Designing a nanobody against a DUF4920 domain-containing protein

The target, a DUF4920 domain-containing protein from Gammaproteobacteria: MNPRILTGLLAAAFLTNAALADDAVIRLSEPVSTTETHEDFGTELPESDTLHSLGSAISKLDQLTGQSLLIETEIQQVCQKKGCFFIARDGDAVARVRFQDYGFFIPTDSAGKTVKLAGTLERVELTPEQSAHFAEDLGQDAEAGGMAEFEYQIMATSVRIPRA

The starting nanobody, numbered sequentially rather than by an antibody scheme: QVQLQESGGGLVQAGGSLRLSCAASRSIPSIIAENWYRQPPGMQRELVATITGGGNTNYADSVKGRFTISRDRARNTVYLQMNSLKPEDTGVYYCNAFVAVNGPYDEEEYWGQGTQVTVSS

All structures and binding outcomes below came from a prediction model, and none was measured.

1. The first mutant carried E107→Q in the binder's CDR3 loop, where the glutamate only grazed target K81, C84 and F85. Predicted binding was essentially unchanged. The glutamine brushed the same residues, suggesting that the charge mattered little here. The starting nanobody remained the working design.

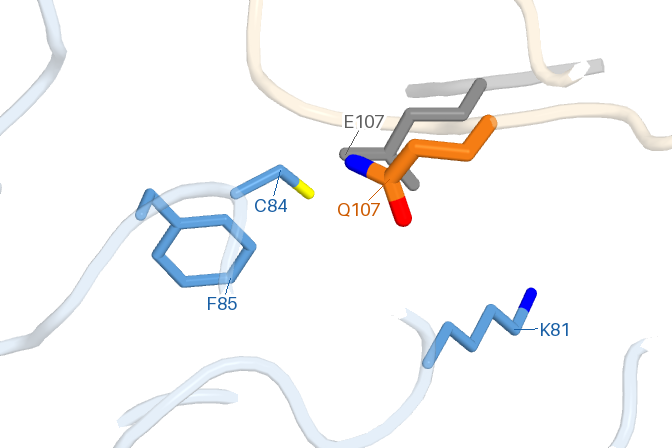
E107→Q beside target K81, C84 and F85, with the old side chain in gray, the new one in orange and target residues in blue. The close-ups each come from a single predicted structure, whose polar contacts are dashed; the text follows the consensus of the predictions, so the two can differ.

2. Next came T52→N and D106→E together. In CDR2, T52 had hydrogen-bonded to the backbone of target Y102 and G103 and rested against target G103 and F105, while D106 in CDR3 lay against target H133. The pair gave a predicted gain and entered the working design. N52 kept the threonine's contacts except the bond to Y102. E106 added a hydrogen bond to H133, despite lying near the negative charge of target E129. Elsewhere, binder E107 gained a salt bridge to target K81, and binder K64 lost its bridge to target E30. Glutamate's longer reach may have helped, but neither swap was tested alone.

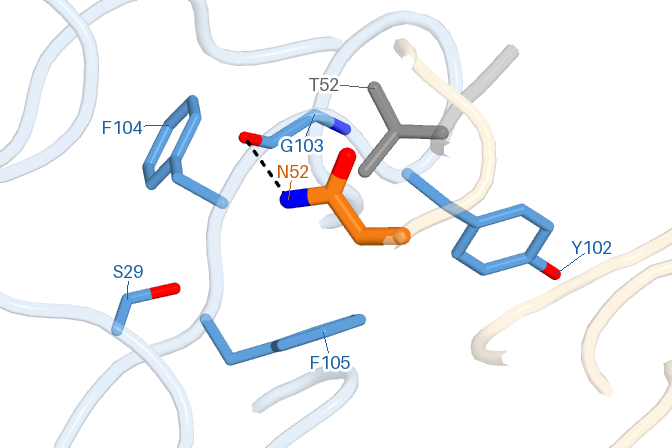
T52→N with target S29, Y102, G103, F104 and F105.

3. G53→P replaced a CDR2 glycine whose backbone hydrogen-bonded to the backbone of target Y102. The swap was predicted to impair binding severely and was dropped. Proline leaned on Y102 without that bond, and binder G54 lost its backbone bond to target D101. With a rigid ring and no amide hydrogen, proline probably could not support this close pairing of main chains.

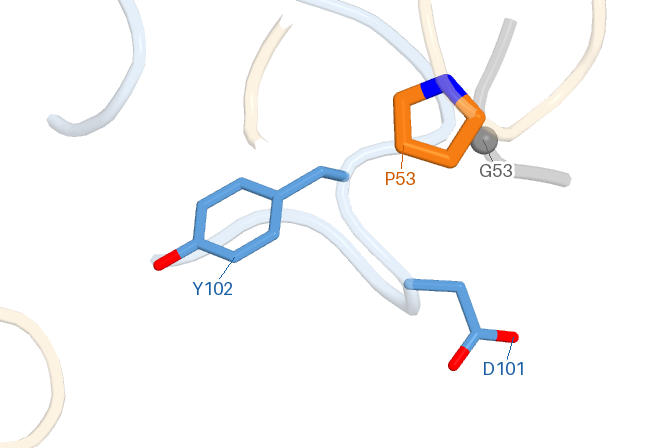
G53→P with target D101 and Y102.

4. One position along, G54→I put a branched side chain on the residue that paired with the backbone of target D101. The result was a predicted loss, so glycine stayed. Isoleucine touched target D101 and G103, but the backbone bond disappeared, as did the one from binder G53 to target Y102. This turn likely depended on glycine's small size or its freedom to adopt unusual backbone angles.

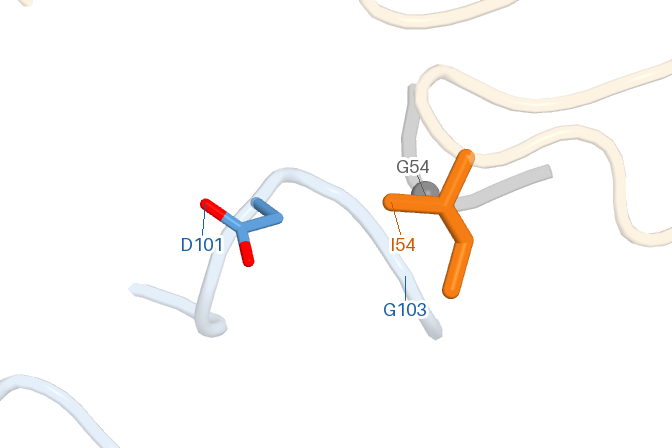
G54→I with target D101 and G103.

5. This mutant combined N52→S with Y105→T. N52 had bonded to the backbone of target G103 and touched target F105. Binder Y105, in CDR3, had nestled among target R96, L126, Q130, H133 and E151, hydrogen-bonding to E151 and Q153 and, through its backbone, to H133. A large predicted loss followed, and neither swap was kept. Serine bonded to the backbone of target Y102 instead, while threonine reached only Q130 and H133. Removing the tyrosine ring seemed the likelier cause, though the two effects could not be separated.

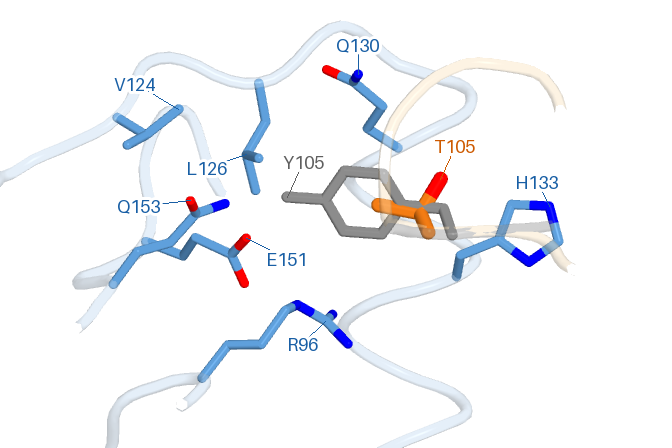
Y105→T with target R96, V124, L126, Q130, H133, E151 and Q153.

6. Y105→R changed only that tyrosine, whose contacts stretched from target R96 and L126 to E151 and Q153. It was predicted to destabilize the complex greatly, and the working design stood. Arginine lay against target H133 alone, the nanobody shifted, and binder N102 and P104 lost contacts too. A flexible, positive side chain was probably a poor substitute for a flat ring, especially near the positive charge of target R96.

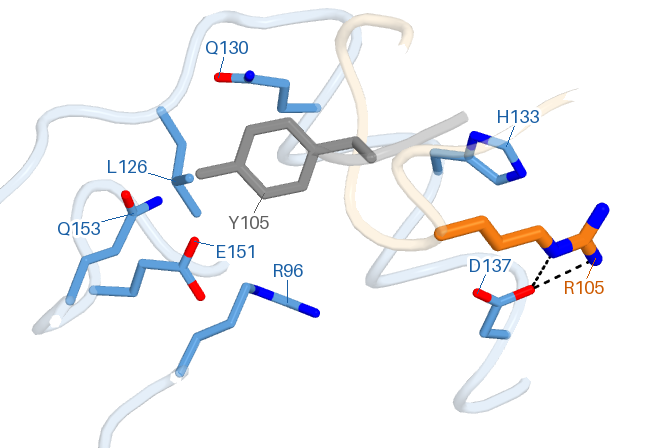
Y105→R with target R96, L126, Q130, H133, D137, E151 and Q153.

7. F98→W enlarged a CDR3 ring that rested against target K81 and K82. The prediction hardly moved, and phenylalanine was retained. Tryptophan met the same lysines, so either ring apparently offered enough surface for their long side chains.

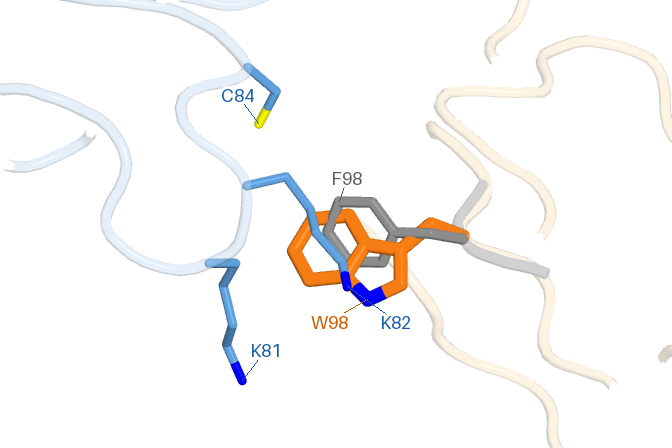
F98→W with target K81, K82 and C84.

8. E109→D shortened an acidic residue in CDR3. The glutamate had formed a salt bridge with target K82 in the starting nanobody, but had no lasting partner in the working design. The swap was predicted to improve binding and was carried forward. Aspartate found no consistent partner either, and some bonds elsewhere faded, including the bridge from binder E107 to target K81. The contacts did not explain this gain.

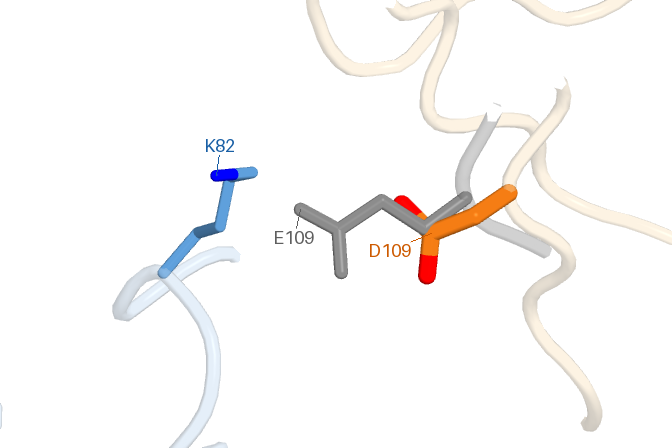
E109→D with target K82.

9. F98→W returned, now with E107→D. Binder F98 had been lying against target K81 and K82, while E107 just skimmed target F85. Together the swaps were predicted to impair binding, and both were set aside. Tryptophan extended its reach to target C84 and F105, and D107 formed a salt bridge with K81. However, binder I32 and A33 in CDR1 lost touch with C84 and F105, respectively. The larger ring may have displaced useful contacts, but it had been neutral alone, so the aspartate or the combination could have been responsible.

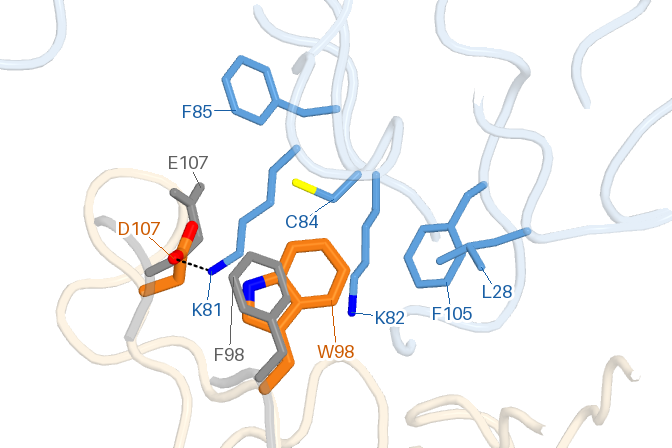
F98→W and E107→D with target L28, K81, K82, C84, F85 and F105.

10. I31→N in CDR1 was paired with G103→Q in CDR3. Binder I31 had made only glancing contact with target Y102, as had binder G103 with target Q130. Predicted binding fell sharply, and the mutant was discarded. N31 had no regular partner, and Q103 merely brushed target Y102 and Q130. Binder A100 and P104 also came away from target Y102 and R96, respectively. Losing the glycine may have reshaped CDR3, although the CDR1 swap could also have contributed.

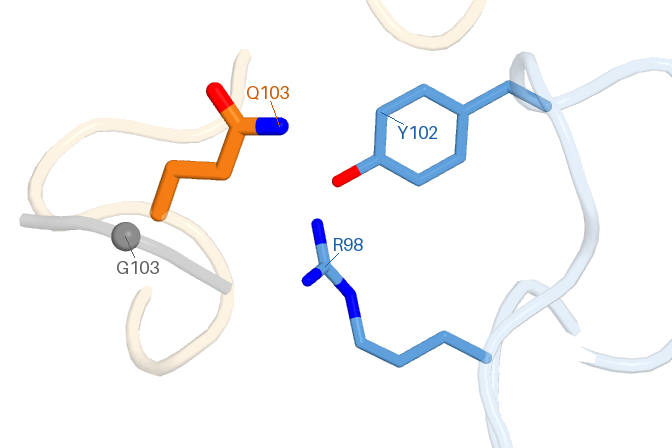
Binder G103→Q with target R98 and Y102.

11. G54→P revisited the CDR2 glycine bonded to the backbone of target D101. It brought a large predicted loss and was not adopted. Proline pressed against target D101, Y102 and G103, but the backbone bonds from binder positions 53 and 54 were gone. As with isoleucine, added side-chain contact apparently could not make up for the lost main-chain pairing.

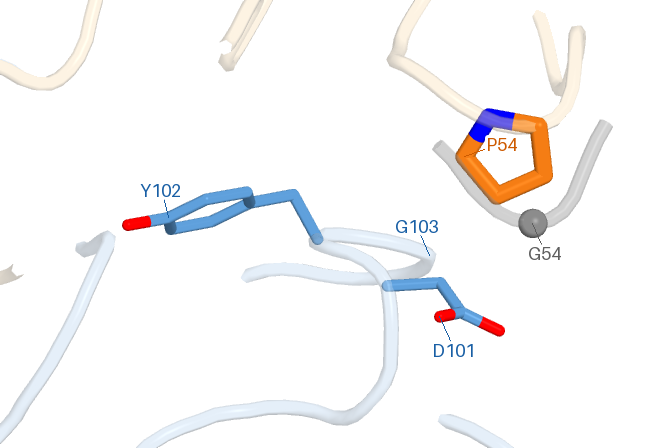
G54→P with target D101, Y102 and G103.

12. T50→M lengthened a CDR2 residue that scarcely reached target L28. This swap was predicted to stabilize the complex, and it joined the working design. Methionine settled against target L28 and F105. Binder N58 regained a hydrogen bond to the L28 backbone, while binder Y37 lost its bond to target K82. The long, flexible, nonpolar side chain probably covered a hydrophobic patch that threonine had been too short to use.

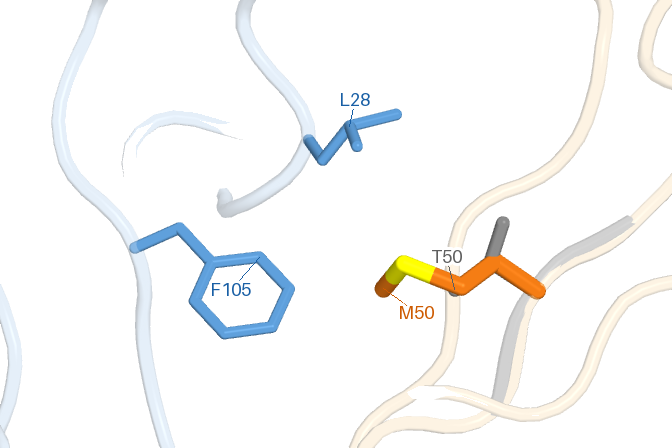
T50→M with target L28 and F105, the old binder overlaid on the new pose.

13. Y105→S was tried alongside D109→E, a reversal of the earlier swap. The tyrosine still sat among target R96, L126, Q130, H133 and E151, and D109 lightly touched target K81. The mutant showed a predicted loss, leaving the working design as it was. Serine only skimmed target R96 and D137, E109 held no stable contact, and binder N102 parted from target Q130. The missing ring was a plausible cause, but undoing a favorable swap may have added to it.

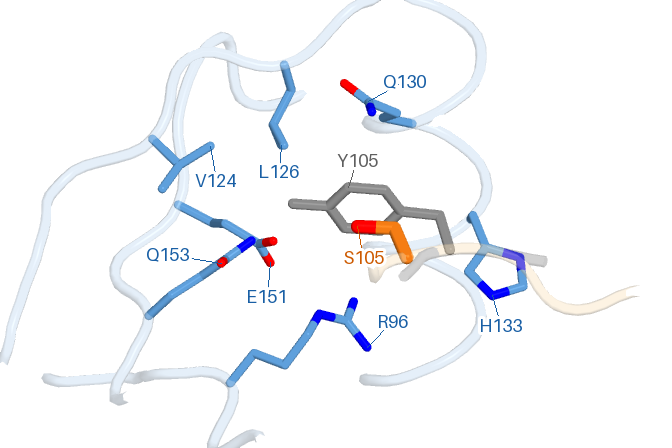
Y105→S with target R96, V124, L126, Q130, H133, E151 and Q153.

14. E106→Q removed the charge from a side chain that touched and hydrogen-bonded to target H133, close to target E129. The predicted effect was neutral, so glutamate remained. Glutamine stayed against H133 without the hydrogen bond. Relief from charge repulsion may have roughly offset the loss of that bond.

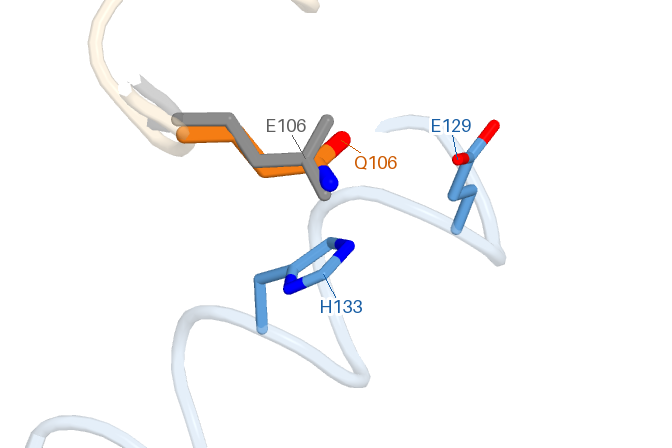
E106→Q with target E129 and H133.

15. N102→P replaced a CDR3 asparagine that lay against target Q130 and hydrogen-bonded to it. The swap was predicted to destabilize the complex and went no further. Proline made no persistent contact, binder A100 left target Y102, and binder P104 left target R96 and R98. Beyond removing a polar side chain, proline likely bent the loop enough to disturb its neighbors.

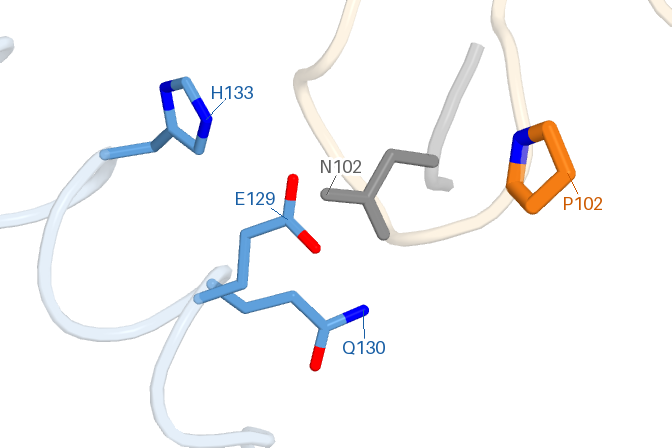
N102→P with target E129, Q130 and H133.

16. N56→Y put an aromatic ring where a CDR2 asparagine had bonded to the backbone of target G103. A predicted loss resulted, and asparagine was kept. Tyrosine instead rested on target S29 and bonded to the backbone of target E30. The original bond, which helped hold CDR2 against the target's D101 to F105 loop, was apparently worth more than these replacements.

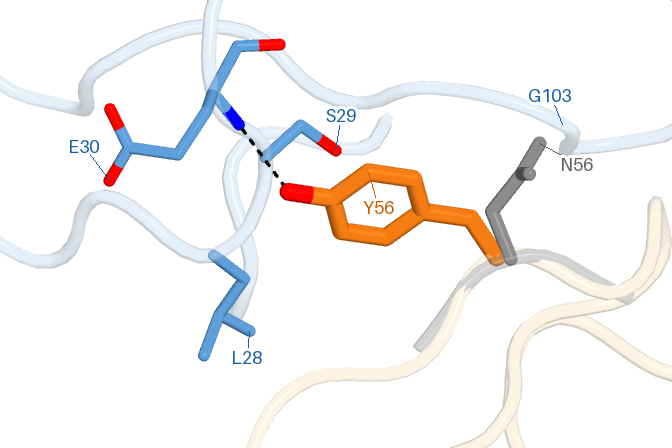
N56→Y with target L28, S29, E30 and G103.

17. Y105→F removed just the hydroxyl from the binder tyrosine, which had hydrogen-bonded to target E151 and Q153. Predicted binding stayed about level, and the working design kept tyrosine. Phenylalanine lost the hydrogen bonds but still fitted against target R96, L126, Q130, H133 and E151. Set beside the threonine, arginine and serine mutants, this suggested that the ring mattered more than the hydroxyl.

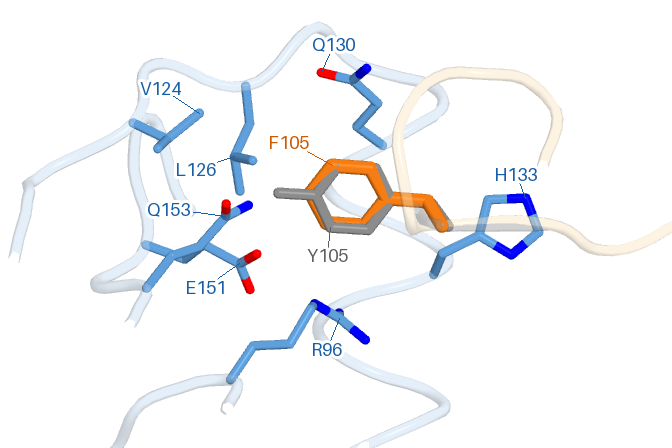
Binder Y105→F with target R96, V124, L126, Q130, H133, E151 and Q153.

The best design overall was mutant 12, which carried T50→M, T52→N, D106→E and E109→D. It showed a large predicted gain over the starting nanobody, and its interface was modelled with confidence.

Its sequence: QVQLQESGGGLVQAGGSLRLSCAASRSIPSIIAENWYRQPPGMQRELVAMINGGGNTNYADSVKGRFTISRDRARNTVYLQMNSLKPEDTGVYYCNAFVAVNGPYEEEDYWGQGTQVTVSS

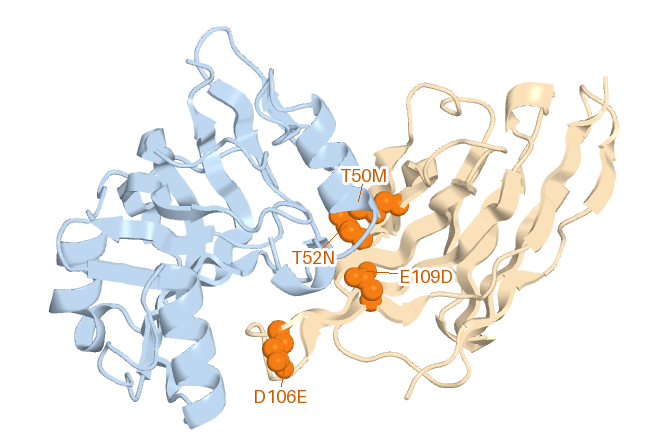
The final complex, with the target in pale blue, the binder in pale orange and side chains that differ from the start as orange spheres.

Against this target, the predictions favored a binder anchored through both CDR2 and CDR3. CDR2 lay along the target's D101 to F105 loop, with glycines at binder positions 53 and 54 pairing backbone to backbone and asparagines at 52 and 56 adding hydrogen bonds. Position 50 did better with methionine, a nonpolar side chain long enough to cover target L28 and F105. Binder I32 and N58 also made contact in this region, though neither was varied.

In CDR3, the predictions favored an aromatic ring at binder position 105, either tyrosine or phenylalanine, seated among target R96, L126, Q130, H133 and E151. They also preferred asparagine to proline at binder position 102, facing target Q130. Position 98 accepted either phenylalanine or tryptophan when changed alone, and position 106 accepted glutamate or glutamine. Aspartate was preferred at 109, for no visible reason.

The swaps to avoid, by these predictions, were proline at binder positions 53, 54 or 102, bulky side chains at 54 or 56, and loss of the ring at 105. The pairs I31→N with G103→Q and F98→W with E107→D also fared poorly. Extra contact was favored only where the CDR2 backbone pairing and the CDR3 aromatic anchor both stayed intact.